# Mutating a nanobody against a Bacillaceae acyl carrier protein

The starting design is a 120-residue nanobody (VHH) modelled against a largely helical surface of an acyl carrier protein from Bacillaceae. Every structure here is predicted, and each statement about binding rests on a computed assessment of the interface, not a measurement.

Target sequence: MEINNECFIKILKQFVKQDIEDNWETNLGDLGIDSMASIEVLLEIEENYNISFPDELLTADTFSSAKSLWESLELLLVNEGSENEGIV

Starting nanobody: QVQLQESGGGLVQPGGSLRLSCTASESIDIIYRVGWYRQISGKERELVARIRILRGRPDYSDSVKGRFTITRDNTKNTVYLQMNSLKRGDTAVYYCNAIYFKGGDVEIIWGQGTQVTVSS

A model of the two together, with the target as the first chain:
């Protein structure tokens, strides 16, 4: 079992009133996440997971839904988990 | 539409210092991150330093840690790269980019670049 998304969901709940699990594929803009909120979400994710999104993942598709955003984050966490801290 | 203007490049001797500036045409409140990159002749563009605008958290490549410092001045919509202890290997065209969010879109924009030449 890879990586649970509890922390990620908790972060999104700070910005979205609707149930995240029931709206996993709903457009984040339709859930009220505007440009500033998108930046805040991104910053919260990076701080809580101690990661940095590469430019390649910073696309409209990534931020279209909680699912898309989580899948991008999960990719980074898998890669980081397979590599040693302090490399690069 | 956000545009970036770099300045501060030039010719400097080894051991010298330069400060690059990257000024945004609009308020940087909608900018998630500004980065400085460089392209050494014959190589791919590489990250030098980047900073999250709202929280000021910088990252540096290993080759510049301890010599370069990235800072922001939100009141001037400007990010600076202070480059100290310059080496001939730092000769490159330096570019800034910005990643910002607008209307549900994520945009990455680049400046025109500024030449830094370290030579005696």

Numbering runs sequentially along each chain and follows no antibody scheme. The binder's Tyr32 (CDR1) and Ile99, Phe101 and Val106 (CDR3) cover a hydrophobic patch that includes the target's Ile39, Leu42, Leu43, Leu58 and Phe63. Binder arginines 33, 52 and 55 pair with nearby acidic residues. This design is the first lead, and mutations always refer to the binder.

## Trial 1: Asp29Leu

Asp29, in CDR1, only grazes the target's Met36 and Ile39. With leucine there, computed binding is essentially unchanged, and the starting design remains the lead. Leu29 just brushes Met36, apparently too lightly to matter.

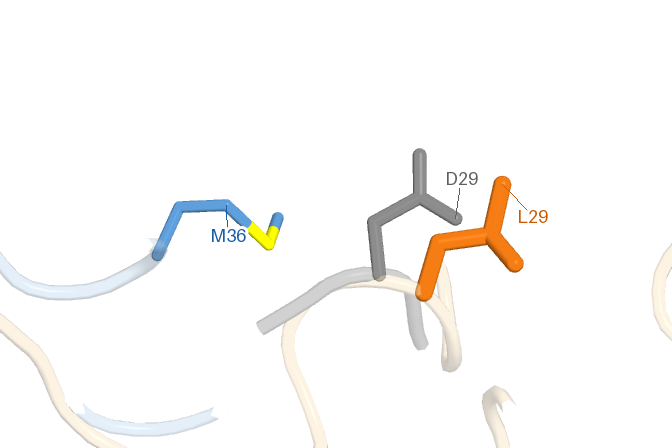
Asp29Leu beside the target's Met36, with the old side chain gray, the new one orange and target residues blue. Throughout, dashed lines are the polar contacts of just the one model drawn; only those that persist from model to model count as bonds in the text.

## Trial 2: Asp29Leu and Ile108Phe

Asp29Leu is now paired with a CDR3 mutation at Ile108, which scarcely reaches the target's Asp55. Computed binding goes up sharply, and both mutations are carried forward. Phe108 packs against the target's Asp55 and Leu58, while Leu29 settles on Met36 and binder Leu54 on Glu40. Hydrogen bonds from binder Arg33, Tyr37 and Asn97 are lost. Since Asp29Leu alone was neutral, the larger aromatic side chain probably drives the gain, perhaps with help from Leu29.

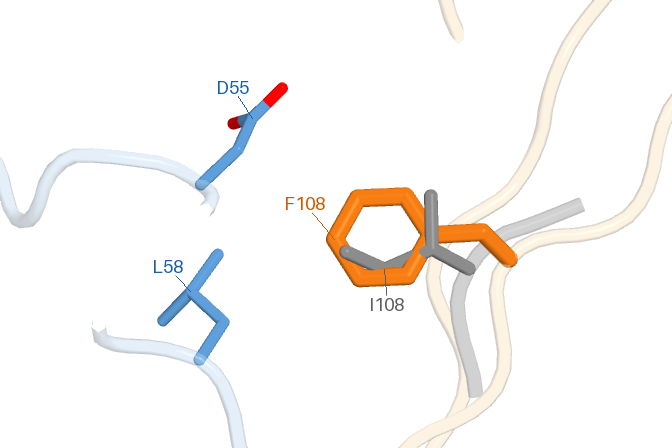
Ile108Phe with the target's Asp55 and Leu58.

## Trial 3: Tyr32Arg

Tyr32 lies against the target's Ile39, Leu42, Leu43, Glu46 and Leu58 and hydrogen-bonds to Glu46. The arginine variant scores far below the current lead and is dropped. No reliable pose emerges, but a charge plausibly fits poorly among these hydrophobic side chains.

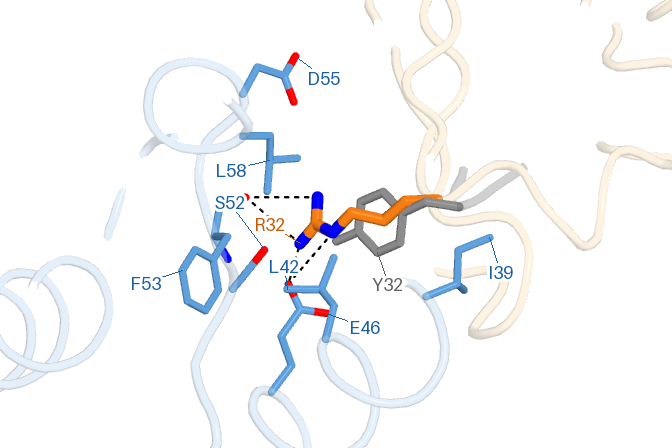
Tyr32Arg amid the target's Ile39, Leu42, Glu46, Ser52, Phe53, Asp55 and Leu58.

## Trial 4: Arg52Tyr

In CDR2, Arg52 rests on the target's Leu43, forms a salt bridge with Glu46 and hydrogen-bonds to the target's Ser52. Tyrosine sends computed binding up, making this the current lead. Tyr52 keeps only the Leu43 contact, and binder Phe101 leaves Leu42. The ring may cover Leu43 more favorably, though the contacts alone do not explain the gain.

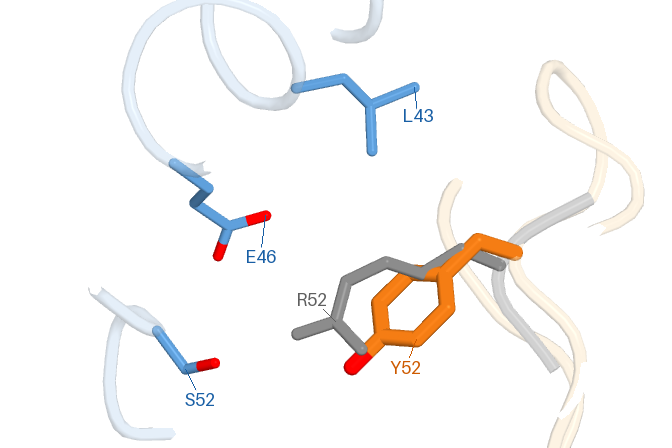
Arg52Tyr with the target's Leu43, Glu46 and Ser52.

## Trial 5: Gly103His

Gly103, in CDR3, lightly touches the target's Ser35. The histidine variant scores level with the current lead and is not kept. His103 makes the same faint contact, so its ring seems to add little.

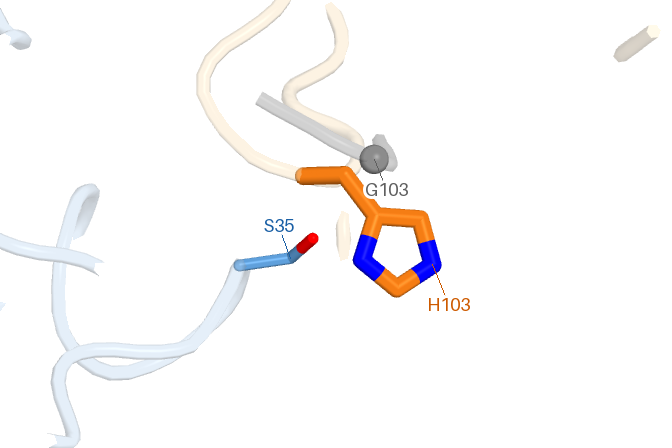
Gly103His near the target's Ser35.

## Trial 6: Leu29Arg and Ile31Asn

In CDR1, Leu29 packs against the target's Met36, and Ile31 skims Ile39. Replacing both drives computed binding far down, so the lead stands. Both new residues make only glancing contact. Binder Leu54 also loses Ile39, and Arg55 loses its salt bridge to Glu40. Polar side chains may unsettle this hydrophobic edge, but the two effects cannot be separated.

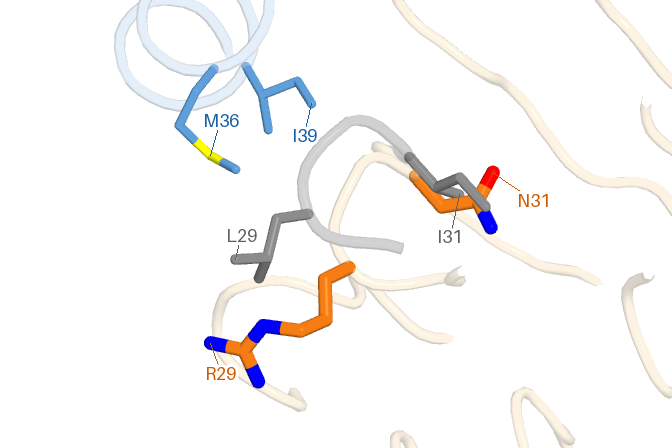
Leu29Arg and Ile31Asn with the target's Met36 and Ile39.

## Trial 7: Tyr52Ser

Tyr52 leans on the target's Leu43. The serine variant scores below the current lead and is set aside. The short side chain hardly reaches Leu43, and binder Leu54 lifts off Ile39 and Glu40. New polar contacts from binder Arg33 do not compensate, suggesting that bulk at position 52 supports CDR2 packing.

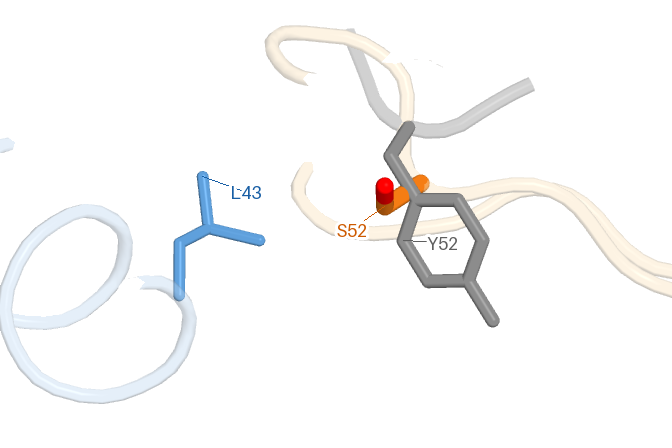
Tyr52Ser beside the target's Leu43.

## Trial 8: Ile30Leu and Gly104Met

Ile30 in CDR1 grazes the target's Ser35 and Ile39, and Gly104 in CDR3 grazes Ala60. Computed binding holds steady, and neither mutation is retained. Leu30 stays peripheral, but Met104 packs against the target's Leu28, Ile33 and Phe63, and the backbone of binder Gly103 hydrogen-bonds to Ser35 and Ser38. Why these added contacts bring no net gain is unclear.

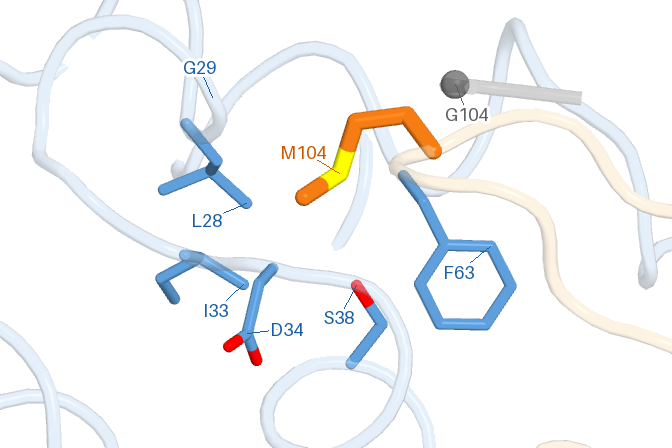
Gly104Met with the target's Leu28, Gly29, Ile33, Asp34, Ser38 and Phe63.

## Trial 9: Arg55Gln

Arg55, in CDR2, forms salt bridges with the target's Glu40, Glu44 and Glu47 and lies along Leu43 and Glu47. Computed binding goes down with glutamine, leaving the lead in place. Gln55 retains only Leu43, suggesting that a neutral amide cannot replace a positive charge at this acidic cluster.

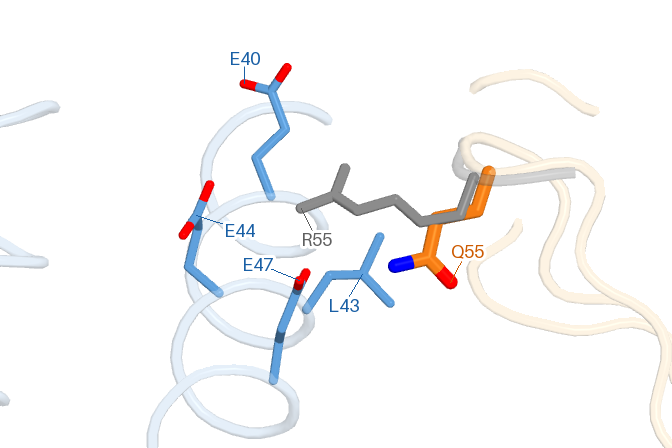
Arg55Gln facing the target's Glu40, Leu43, Glu44 and Glu47.

## Trial 10: Arg55Ile

The same arginine, which spans the target's glutamates and Leu43, becomes a branched hydrophobic residue. This variant scores below the current lead and is discarded. Ile55 packs against Leu43 but forms no salt bridges, so hydrophobic contact alone appears insufficient.

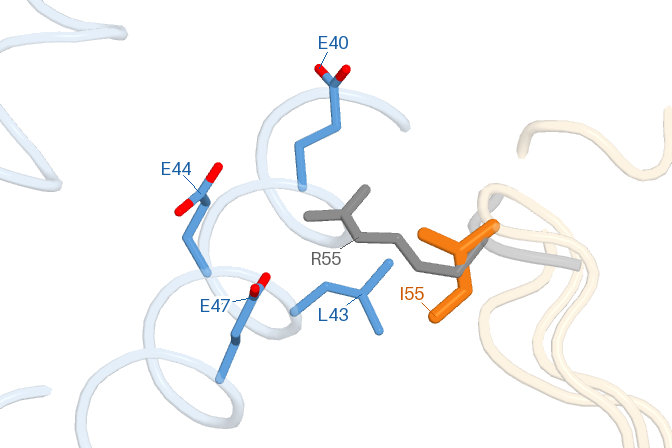
Arg55Ile with the target's Glu40, Leu43, Glu44 and Glu47.

## Trial 11: Tyr32Trp

Tryptophan replaces the tyrosine that fills the target's hydrophobic patch and hydrogen-bonds to Glu46. Computed binding goes down steeply, and Tyr32 stays. The prediction settles on no dependable pose. The larger ring may not fit, and it lacks tyrosine's hydroxyl.

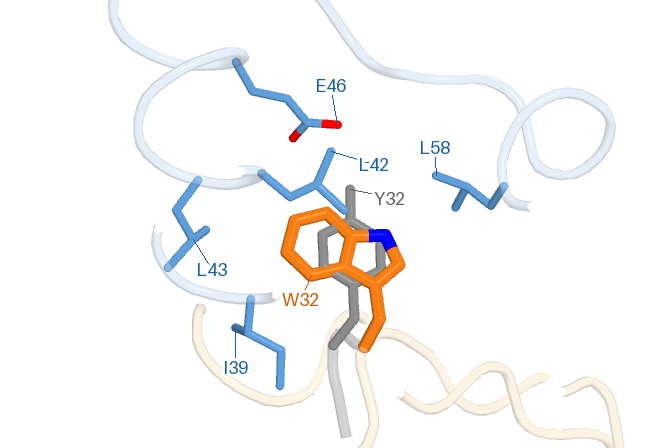
Tyr32Trp among the target's Ile39, Leu42, Leu43, Glu46 and Leu58.

## Trial 12: Tyr32Ser

Serine keeps a hydroxyl at position 32 but removes the ring that covers the target's Ile39, Leu42, Leu43 and Leu58. The design scores far below the current lead, which is retained. Ser32 merely brushes Ile39. Binder Arg33 picks up a salt bridge to Glu46, but this apparently cannot offset the lost packing.

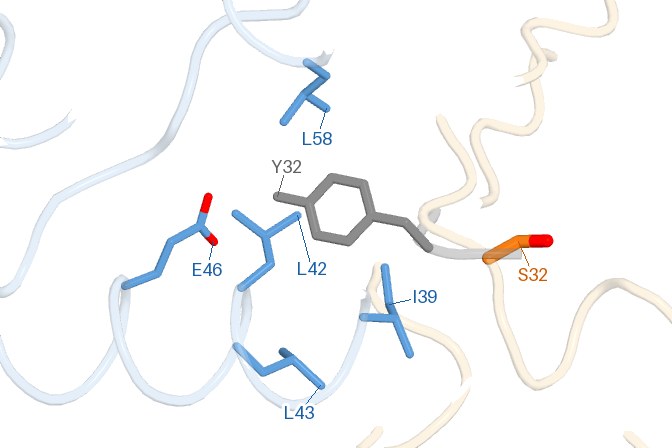
Tyr32Ser with the target's Ile39, Leu42, Leu43, Glu46 and Leu58.

## Trial 13: Arg33Tyr and Arg55Lys

Binder Arg33, in CDR1, pairs with the target's Asp55, while binder Arg55 engages the glutamate cluster. Together the mutations take computed binding far down, and both are dropped. The pose is too uncertain to read. Tyrosine cannot form a salt bridge and lysine spreads its charge less widely than arginine, so either could contribute.

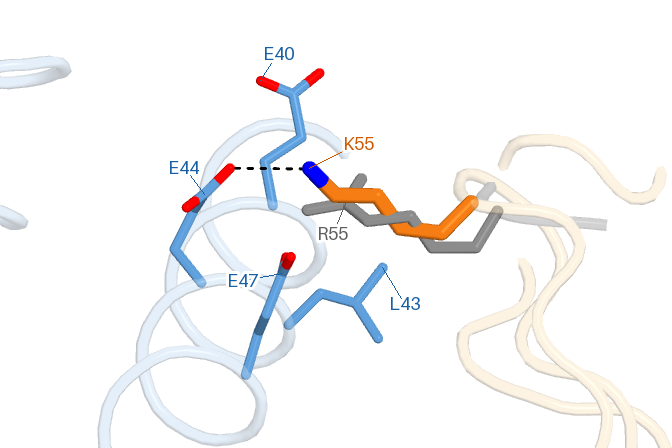
Arg55Lys near the target's Glu40, Leu43, Glu44 and Glu47.

## Trial 14: Ile31Asn and Leu54Lys

Ile31 skims the target's Ile39, and Leu54, in CDR2, here contacts Met36, Ile39 and Glu40. The pair scores far below the current lead and is not adopted. Asn31 remains marginal, while Lys54 trades Met36 and Ile39 for Leu43 and keeps Glu40. Lost hydrophobic cover may be responsible. However, Ile31Asn also features in the large drop of trial 6 and could be harmful itself.

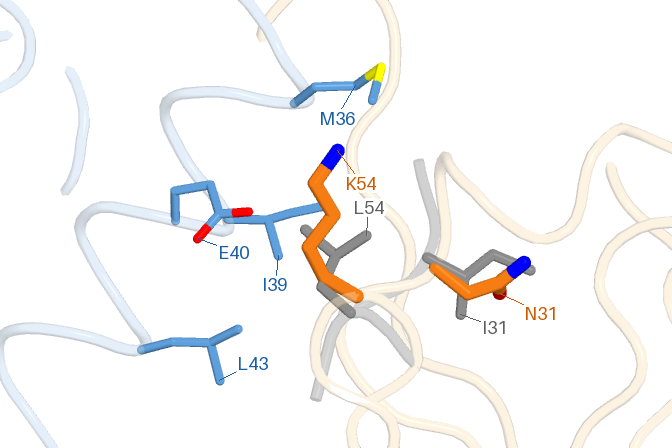
Leu54Lys and Ile31Asn with the target's Met36, Ile39, Glu40 and Leu43.

## Trial 15: Gly104Thr

Gly104, which has only a passing contact with the target's Ala60, becomes threonine. Computed binding goes up, and the variant becomes the current lead. Thr104 packs against the target's Leu28, Ile33 and Phe63. Binder Phe101 regains Leu42, and the Gly103 backbone hydrogen-bonds to Ser35 and Ser38. Met104 produced the same contacts without a gain, so compact threonine may fit or steady the loop better, unless Ile30Leu masked a benefit in trial 8.

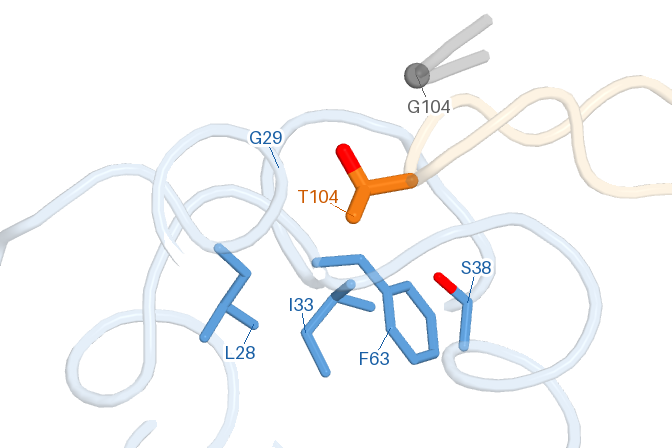
Gly104Thr with the target's Leu28, Gly29, Ile33, Ser38 and Phe63.

## Trial 16: Arg55Met

Methionine, long and flexible but uncharged, replaces the arginine bridging the target's Glu40, Glu44 and Glu47. The variant scores below the current lead, so Arg55 remains. Met55 hardly meets Leu43, and binder Leu29 and Leu54 lose Met36 and Ile39, respectively. As with glutamine and isoleucine, the missing charge is the likely cause.

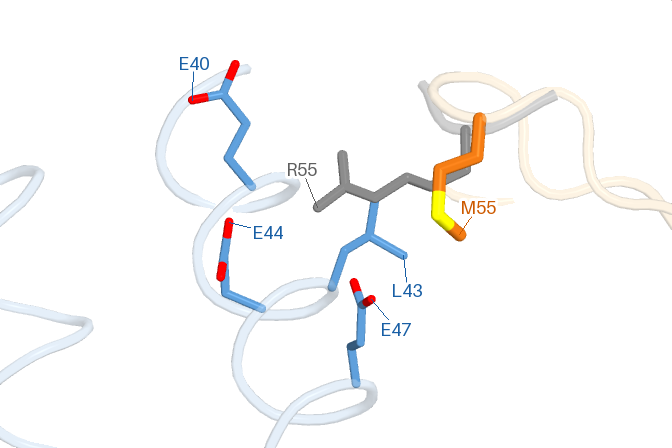
Arg55Met beside the target's Glu40, Leu43, Glu44 and Glu47.

## Trial 17: Leu29Ser and Phe108Ile

Leu29 sits on the target's Met36, and Phe108 on Asp55 and Leu58. With both replaced, computed binding goes down and the lead is unchanged. Ser29 only grazes Met36 and Ile39, and Ile108 holds no consistent target contact. This agrees with trial 2 without isolating either position.

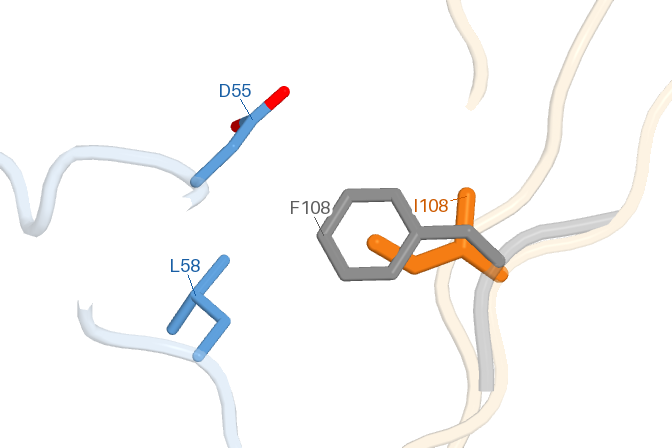
Phe108Ile with the target's Asp55 and Leu58.

## Trial 18: Tyr32Leu

Leucine takes the place of the tyrosine that spans the target's hydrophobic patch and bonds to Glu46. The result scores below the current lead and is not carried forward. Leu32 still packs against Ile39, Leu42 and Leu43 but misses Glu46 and Leu58. That partial cover may explain a milder loss than arginine, tryptophan or serine caused in earlier leads.

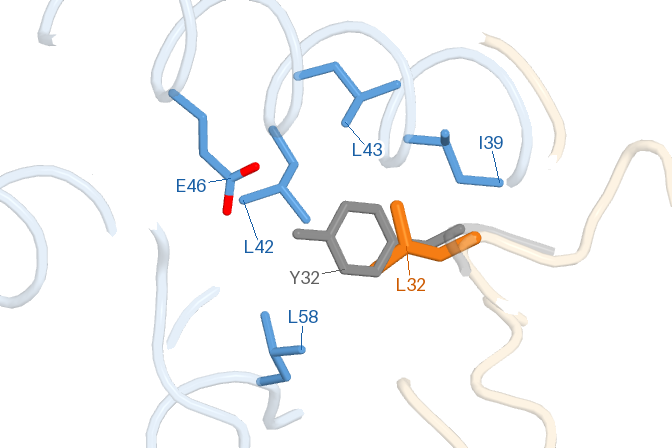
Tyr32Leu among the target's Ile39, Leu42, Leu43, Glu46 and Leu58.

## Trial 19: Asp105Ser

Asp105, in CDR3, just reaches the target's Ala60. Serine leaves computed binding about where it was, and the lead is kept. Ser105 is equally peripheral, suggesting that the charge matters little here.

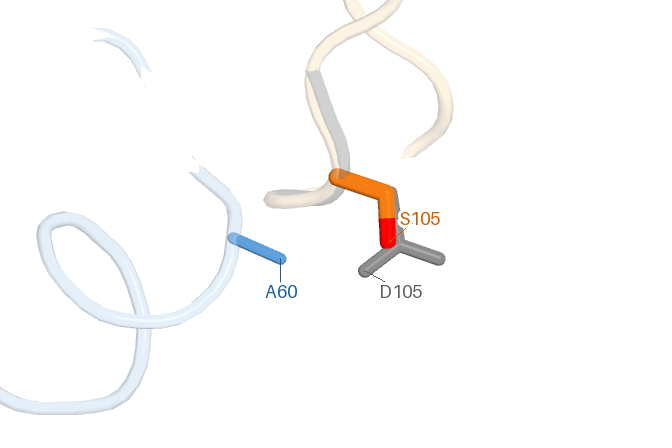
Asp105Ser near the target's Ala60.

## The final design and what the target favors

The best design is the lead from trial 15, carrying Asp29Leu, Arg52Tyr, Gly104Thr and Ile108Phe. Its computed binding is far above that of the starting design, and its interface is predicted with confidence.

Final nanobody: QVQLQESGGGLVQPGGSLRLSCTASESILIIYRVGWYRQISGKERELVARIYILRGRPDYSDSVKGRFTITRDNTKNTVYLQMNSLKRGDTAVYYCNAIYFKGTDVEFIWGQGTQVTVSS

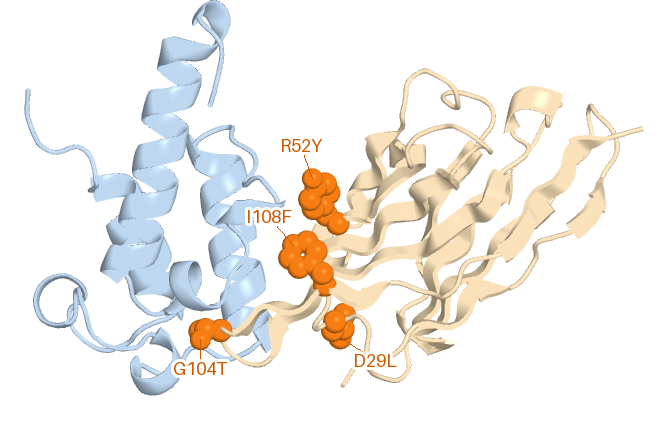
The final complex, with the target pale blue, the binder pale orange and side chains that differ from the start as orange spheres.

The predictions favor a hydrophobic core bordered by positive charges. Binder position 32 needs tyrosine, which covers the target's Ile39, Leu42, Leu43 and Leu58 and hydrogen-bonds to Glu46. Binder position 55 does best with arginine facing Glu40, Glu44 and Glu47. The core extends through the binder's Phe108 on Leu58, compact Thr104 against Leu28, Ile33 and Phe63, and the unmutated Ile99, Phe101 and Val106. Tyrosine is preferred at binder position 52, although it is not a clear contact in the final model.

The predictions argue against replacing Tyr32 or neutralizing Arg55. With less certainty, since these changes came in pairs, they also disfavor polar residues at binder positions 29, 31 and 54, and losing the salt bridge from binder Arg33 to the target's Asp55. The side chains tried at binder positions 103 and 105 offer no computed benefit.